Mutations in a minibinder against a Colwellia nucleotide-binding protein

A phenylalanine on one of the target's helices lies at the center of the binding site, flanked by further helices and loops. The target is a nucleotide-binding protein from an unclassified Colwellia, possibly a single domain of it, and the binder is a 69-residue design with two helices. All structures are computed, and every statement about binding is a prediction from a modeled interface, not a measurement.

Target sequence: MESKPRIFIGSSSDSIDIANACNVALDYSAEVSVWPNIFDKAGTDTLSSLMTKADNVDYALFVFSPDDVVTMRGKNQPTVRDNVLFELGLFIGSLGKERCFILKPRNTELYIASDLAGINTLGFDINRSDTNLDCAVNAACIKIATQMKQQGAFTKSFATDKVLSPKVSKS

Starting binder: MTELEYYIIQLRIDIARTQRYANKYQKEANATDSPEDKAKYRRWKNYALRYRAILLEELKKALEKLAAQ

Co-folded model of the target and the binder:
Amino acid sequence: MESKPRIFIGSSSDSIDIANACNVALDYSAEVSVWPNIFDKAGTDTLSSLMTKADNVDYALFVFSPDDVVTMRGKNQPTVRDNVLFELGLFIGSLGKERCFILKPRNTELYIASDLAGINTLGFDINRSDTNLDCAVNAACIKIATQMKQQGAFTKSFATDKVLSPKVSKS
Amino acid sequence: MTELEYYIIQLRIDIARTQRYANKYQKEANATDSPEDKAKYRRWKNYALRYRAILLEELKKALEKLAAQ
Repeated sequence: MESKPRIFIGSSSDSIDIANACNVALDYSAEVSVWPNIFDKAGTDTLSSLMTKADNVDYALFVFSPDDVVTMRGKNQPTVRDNVLFELGLFIGSLGKERCFILKPRNTELYIASDLAGINTLGFDINRSDTNLDCAVNAACIKIATQMKQQGAFTKSFATDKVLSPKVSKS
Repeated sequence: MTELEYYIIQLRIDIARTQRYANKYQKEANATDSPEDKAKYRRWKNYALRYRAILLEELKKALEKLAAQ
């Protein structure tokens, strides 16, 4: 592959170790940028930094721990839920559904994925007896790497290359 | 209230939020003389509007499901 795709990995404070395992698994397939605590920093003032990042990557992976799943399903933290949904949605608006991935514990539901049914949602085995996160995420990361290889990176010609009509525009 | 009804409320909240950010980025595009910044803010406005379109489609599906119950 002549150019490696760029992938953003967003995590909470609770999911950072999972995100780091994905970074290791994807290192030879993509230029990986891990952004911790994106779900923990509420408010509009950080949104410009995330939008700048969305302009500069080809793919996004959002990683949820079991505690993150509880937060997203619960009604006790509506501000946290609202920020997670909005940040996820902006990356989908920027990259398209096919370039965004969710990684969550197997056999859980976030109750946001159904409204974004075109997003690639992948599971990992949080319940391994050896607690080995690298092994836990490997199957999901192989699928992500395969899709990145098939779809490739955006061209660097224009900022509008992030639009979902790549065969129409010229550099 | 039912889980479906709660989902519909959340979709409406998220739709309203996407419109507020689209409006914000339009104001920022209007306020700058930099062609590069205008293009950036218009692009960011479009990201918010694309997400809004997705949420509107999901709202339609959810309302159809509610009506079928």

Binder R17, T18, Y21 and Y51 surround that phenylalanine, target F86. Each variant mutates the current lead, initially the starting binder, and is compared with it.

W44->Y, on binder helix 2, is predicted to bind worse. The tryptophan lies against target S48, M51 and T52 and hydrogen-bonds to target D55. The variant cannot be placed reliably, but a smaller ring plausibly struggles to combine that coverage with the bond.

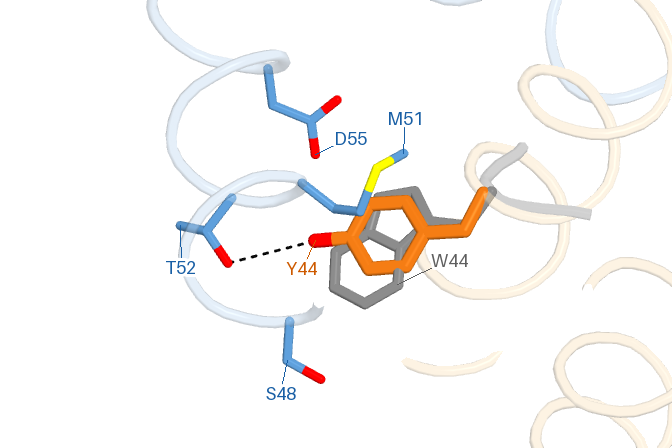
W44->Y beside target S48, M51, T52 and D55, with the old side chain gray, the new one orange and target residues blue. Only one of the repeated predictions is pictured each time, with dashes for its possible hydrogen bonds; the description keeps to bonds found in a majority of the models.

W44->L with Y51->Q, both on helix 2, is far less likely to bind, by the model. The pair removes the ring near target D55 and the ring that covers target F86 and G89 while hydrogen-bonding to the L85 backbone. No dependable bound structure emerges, and the two effects cannot be separated.

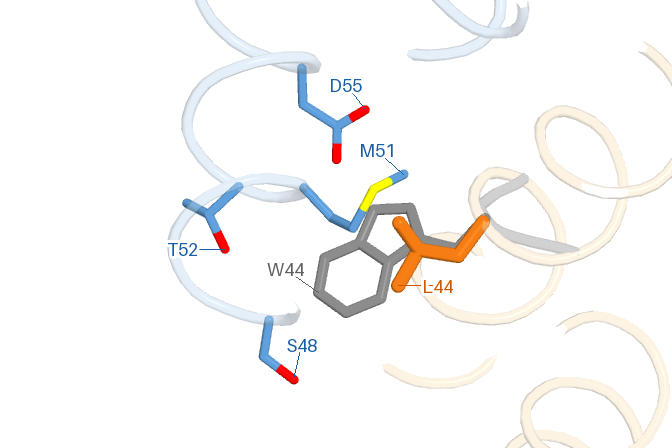
W44->L, overlaid on the earlier design's pose, with target S48, M51, T52 and D55.

L11->F with I13->Y, on helix 1, gives a predicted gain. Neither original residue holds a steady contact, whereas F11 reaches target A113 and Y13 meets target P78. Binder Y7, D14 and Y25 also gain contacts. The larger rings probably bridge gaps to the target's loops, and both are carried forward in the new lead.

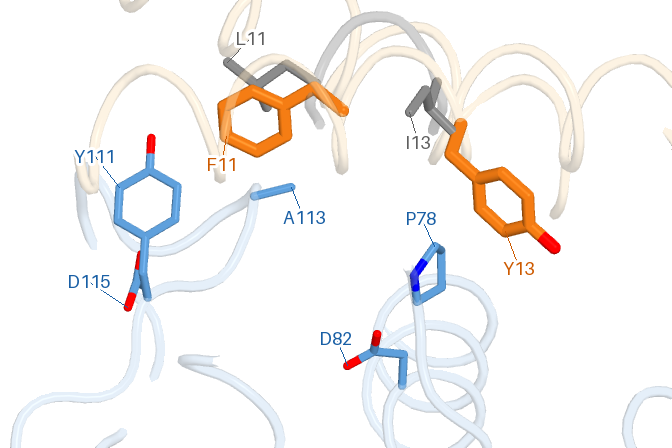
L11->F and I13->Y with target P78, D82, Y111, A113 and D115.

For Q10->L on helix 1 with E57->R on helix 2, the predicted effect is positive. In the current lead, Q10 only grazes target Q77, P78 and D82. Leucine settles against P78 and D82, and binder Y6 gains a hydrogen bond to D82. Position 57 has no steady contact before or after, so better nonpolar packing is the visible explanation, although the charge reversal may contribute. This variant becomes the lead.

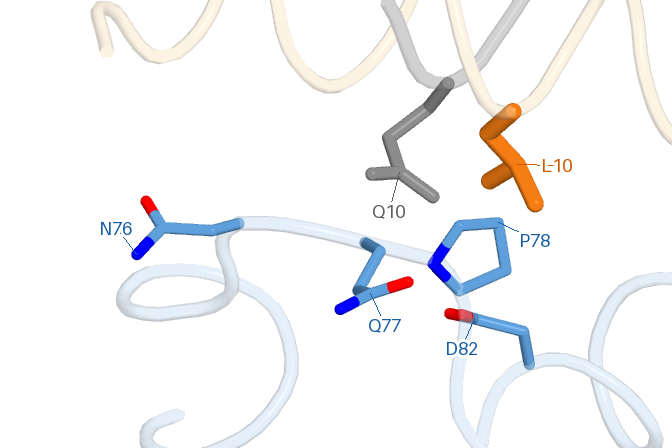
Q10->L with target N76, Q77, P78 and D82.

Y21->H with R43->H produces a large predicted loss. Y21, on helix 1, covers target L47 and F86, while R43, on helix 2, forms a salt bridge with target D55 and touches F158. Histidine is shorter than either and mostly uncharged, so both roles may suffer, but the variant's placement is too uncertain to tell.

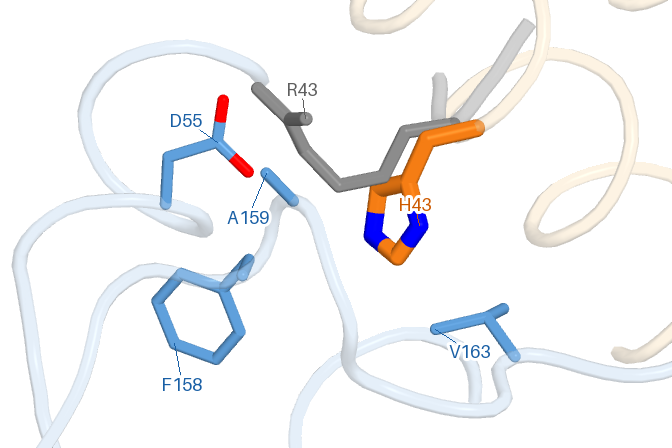
R43->H, overlaid on the earlier design's pose, with target D55, F158, A159 and V163.

Y51->F is predicted to bind much worse. The ring still contacts target F86 and G89 and adds L85, while binder Y13 loses target P78. Only a hydroxyl is removed, and it has no steady hydrogen bond in this lead, so the local contacts do not explain the size of the loss.

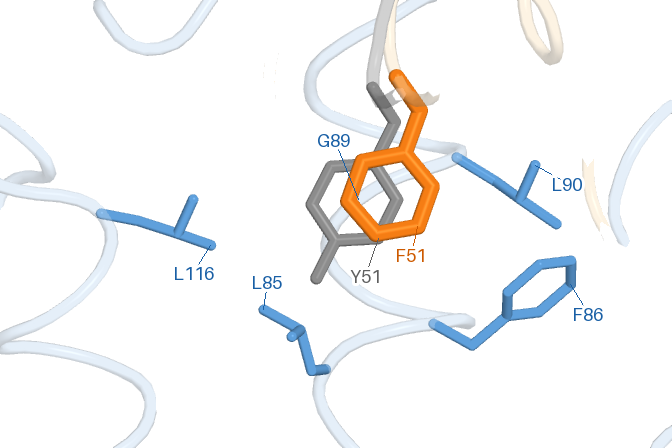
Y51->F with target L85, F86, G89, L90 and L116.

Y6->L with Y25->G, at opposite ends of helix 1, is expected to hurt badly. Y6 touches target K75 and hydrogen-bonds to D82; Y25 rests on target L47 and M51 and hydrogen-bonds to S48. Neither replacement keeps a steady contact, and binder M1 and I9 lose target N76 and P78. Both ends of the helix appear to loosen, and glycine may also destabilize it.

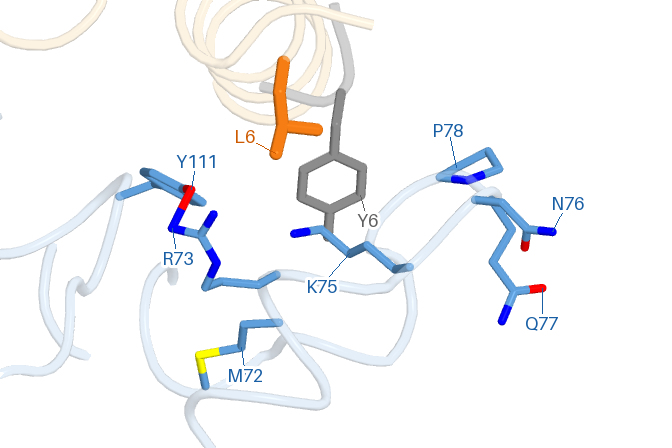
Y6->L with target M72, R73, K75, N76, Q77, P78 and Y111.

L10->M with Y25->R leaves predicted binding about the same, and the lead stands. M10 gives up target P78 and D82 and just brushes L85, while R25 keeps only a faint contact with target S48. Binder Y6 also loses contacts. New ones, from binder Y13 to target T79 and binder Y21 to target L90, may compensate.

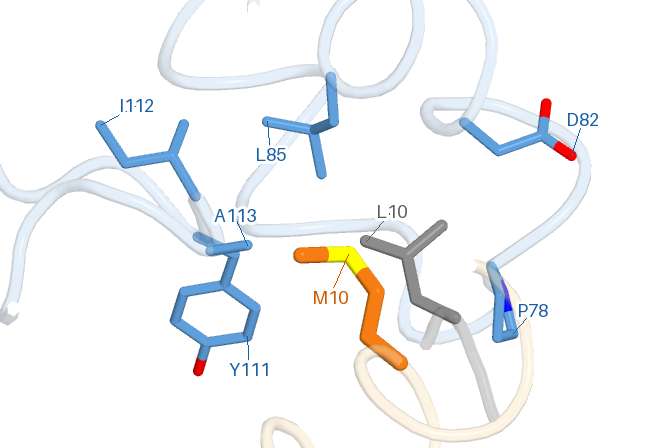
L10->M with target P78, D82, L85, Y111, I112 and A113.

With R17->H on helix 1 and I54->L on helix 2, the predicted effect is strongly negative. H17 stays against target F86 but lacks arginine's hydrogen bond to N83. L54 firms up a marginal contact with target L116. The lost bond is one candidate cause, but neither mutation is tested alone.

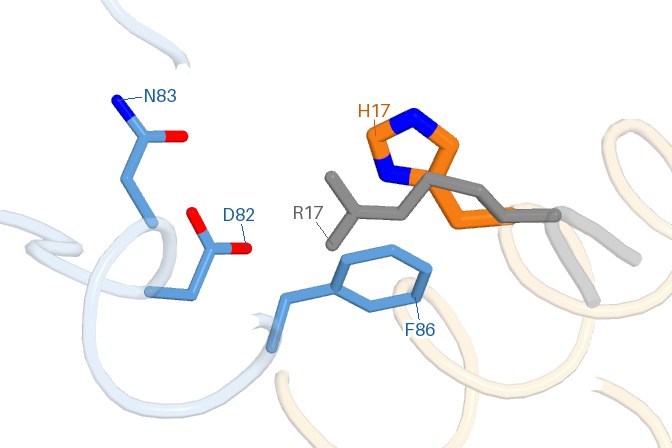
R17->H with target D82, N83 and F86.

D14->N with A53->E is much less likely to bind, by the model. On helix 1, D14 lies against target F86, which asparagine scarcely reaches, and binder M1, Y6 and I9 lose contacts with the target's K75 to P78 loop. Position 53, on helix 2, has no steady contact either way. A subtle repositioning of helix 1 is possible, though the cause is not isolated.

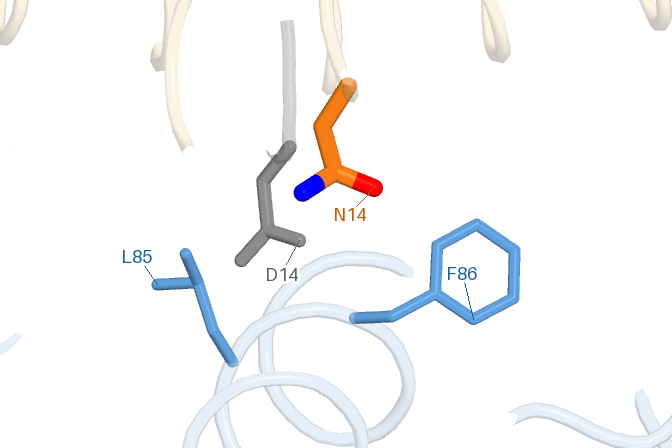
D14->N with target L85 and F86.

W44->V with L49->F, both on helix 2, brings a large predicted loss. Valine retains only target M51, giving up S48, T52 and the bond to D55, and position 49 stays without a steady contact. The binder shifts, and its Y25 loses target S48 and M51. As in the other W44 variants, the missing indole is the likely problem.

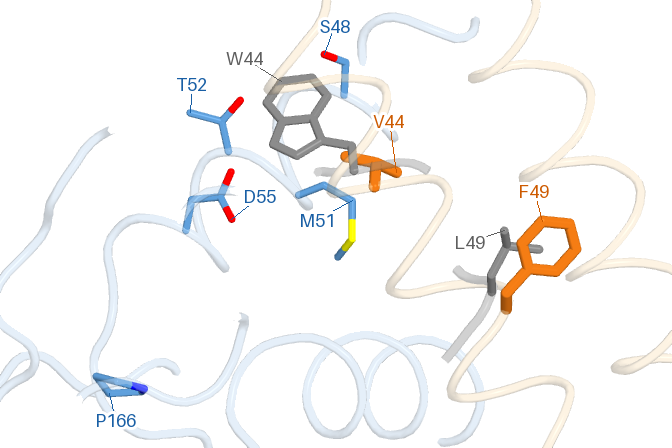
W44->V and L49->F with target S48, M51, T52, D55 and P166.

D14->Y is predicted to bind far worse. Tyrosine keeps target F86 and adds contact with D82, including a backbone hydrogen bond. However, binder M1 loses target N76 and binder Y25 loses its bond to target S48. Local gains may come at the expense of how the whole helix sits.

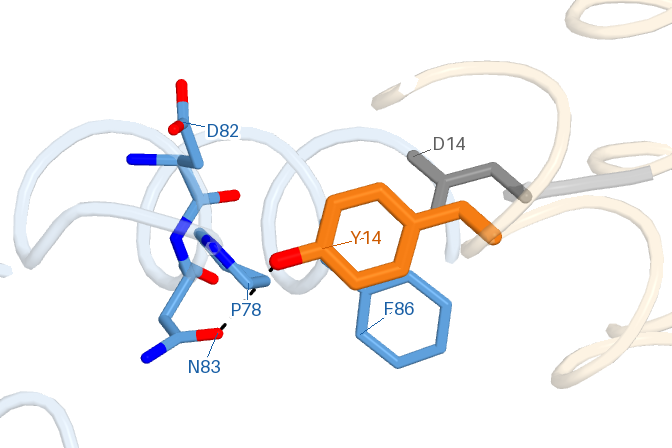
D14->Y with target P78, D82, N83 and F86.

E58->S, on helix 2, is expected to help. Glutamate only skims target D115, L116 and A117. Serine fits against target A113 and hydrogen-bonds to S114 and to the backbone of S114 and D115. Binder R57 now reaches target D115 too, although binder M1 and I9 lose contacts. A small, neutral hydroxyl probably lets the helix approach this acidic loop, and the variant takes over as lead.

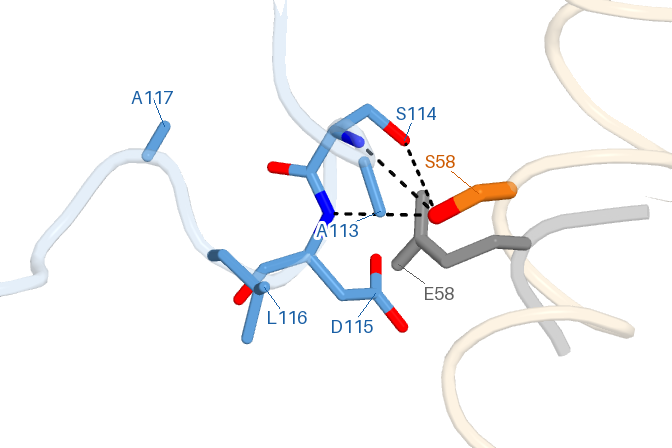
E58->S with target A113, S114, D115, L116 and A117.

Y51->H with S58->H is far less likely to bind, by the model. H51 keeps target F86 and G89 and adds L90. H58 touches target I112, D115 and L116 but makes none of serine's hydrogen bonds, and binder F11 moves from target A113 to I112. Bulk may disturb the fit at the loop, though either histidine could be responsible.

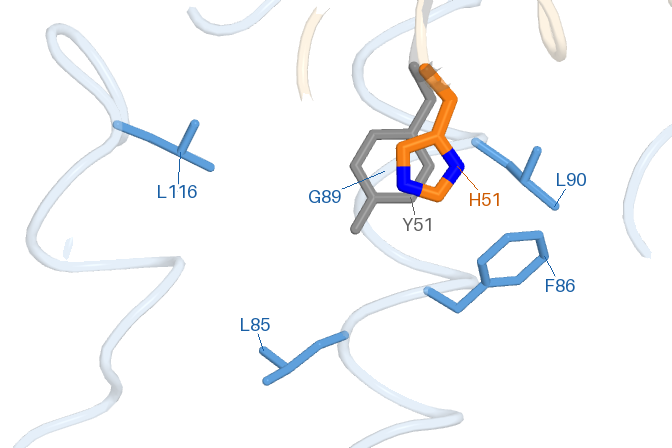
Y51->H with target L85, F86, G89, L90 and L116.

Y51->F, now in the S58 lead, again gives a large predicted loss. Contacts with target F86 and G89 persist, but binder Y25 and S58 lose hydrogen bonds to the backbone of target S48 and S114, respectively. The hydroxyl's influence may therefore be indirect.

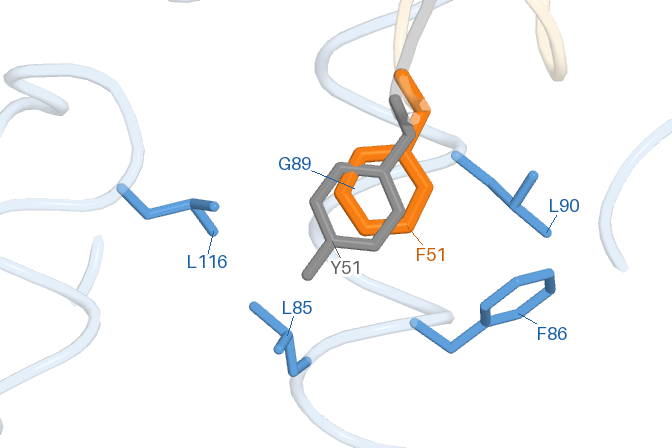
Y51->F with target L85, F86, G89, L90 and L116.

Y51->F combined with E64->A has a negative predicted effect. The ring keeps its partners, and position 64, late in helix 2, has no steady contact in either form. Binder S58 again loses its bond to the target S114 backbone, while binder E3 gains a salt bridge with target R73. That bridge may soften the loss seen with phenylalanine alone.

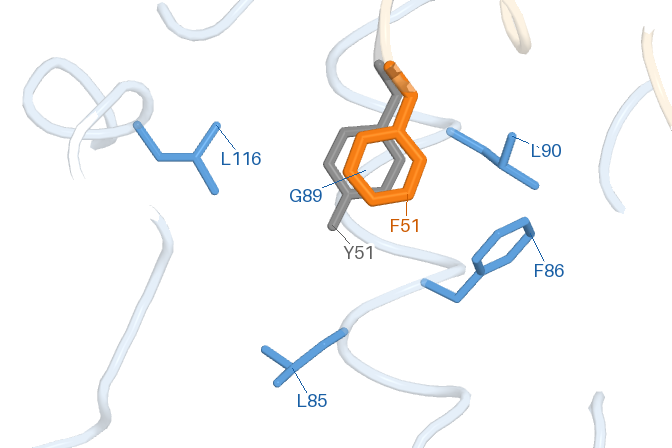
Y51->F with target L85, F86, G89, L90 and L116.

R17->L with Y51->W is about neutral for predicted binding and is not carried forward. L17 keeps target F86 without the bond to N83, so that bond is dispensable here. W51 extends beyond target F86 and G89 to L85, I92 and L116. Its broader coverage may offset losses along helix 1, where Y6 and L10 release target D82 and F11 releases target A113.

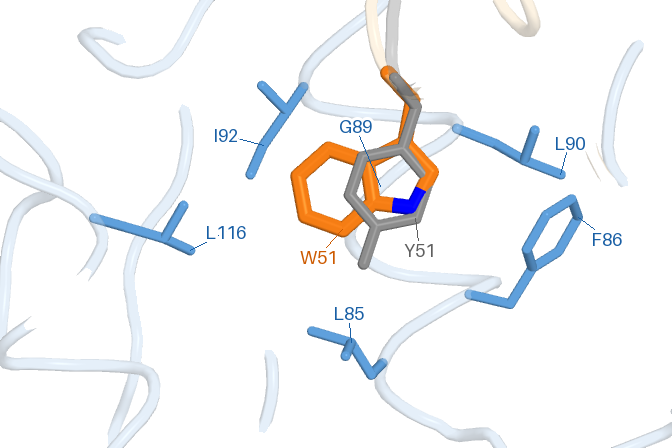
Y51->W with target L85, F86, G89, L90, I92 and L116.

R57->E is predicted to bind worse. In the current lead, arginine forms a salt bridge with target D115, and glutamate puts a like charge there instead. Binder S58 also loses target A113 and its bond to the S114 backbone. Repulsion probably weakens the hold on this loop.

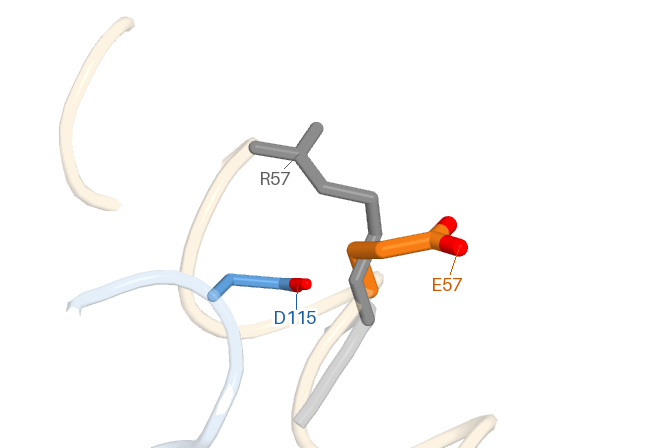
R57->E with target D115.

Y25->D is expected to hurt. Tyrosine covers target L47 and M51 and hydrogen-bonds to S48, whereas aspartate makes no steady contact. Binder K24 and R43 also lose target L47 and F158. Since arginine is tolerated here alongside L10->M, the trouble may be a short, acidic side chain more than the absence of a ring.

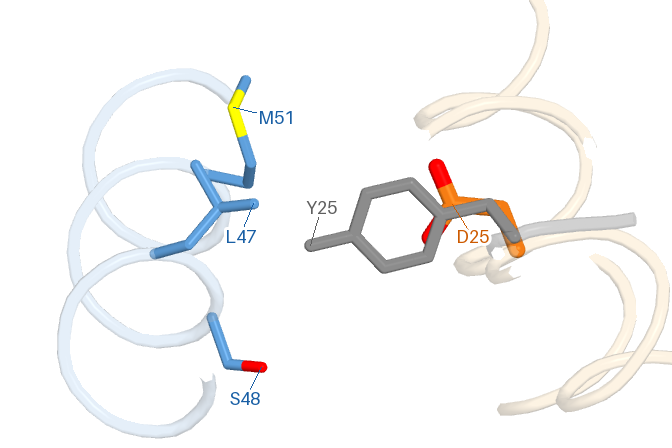
Y25->D with target L47, S48 and M51.

The best design overall is the E58->S lead, which also carries Q10->L, L11->F, I13->Y and E57->R. It is predicted to bind far better than the starting binder, and its interface is modeled with confidence.

Final binder: MTELEYYIILFRYDIARTQRYANKYQKEANATDSPEDKAKYRRWKNYALRYRAILLRSLKKALEKLAAQ

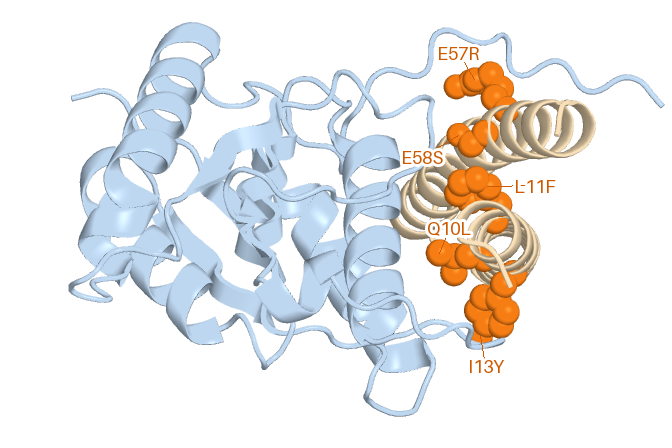
The final complex, with the target pale blue, the binder pale orange and side chains that differ from the start as orange spheres.

The predictions favor a binder that encloses target F86, here with D14, R17, T18, Y21 and Y51. Position 51 suits tyrosine, with tryptophan tolerated alongside R17->L, and position 14 does best as aspartate among the residues tried. Around target S48, M51, T52 and D55, they favor the large, hydrogen-bonding indole of binder W44, supported by R43, Y47 and a long side chain at 25. Toward target P78, D82 and A113, they favor leucine at binder position 10 and aromatic rings at 11 and 13, though these are introduced only in combinations. At the target's S114 and D115 loop, they favor a small hydroxyl at 58 and a positive charge at 57.

The changes to avoid, by the model, are smaller residues at binder position 44, phenylalanine at 51, tyrosine at 14, and acidic residues at 25, 57 or 58. Extra local contact is not enough for a predicted gain, and several variants that add it lose contacts elsewhere along the helices.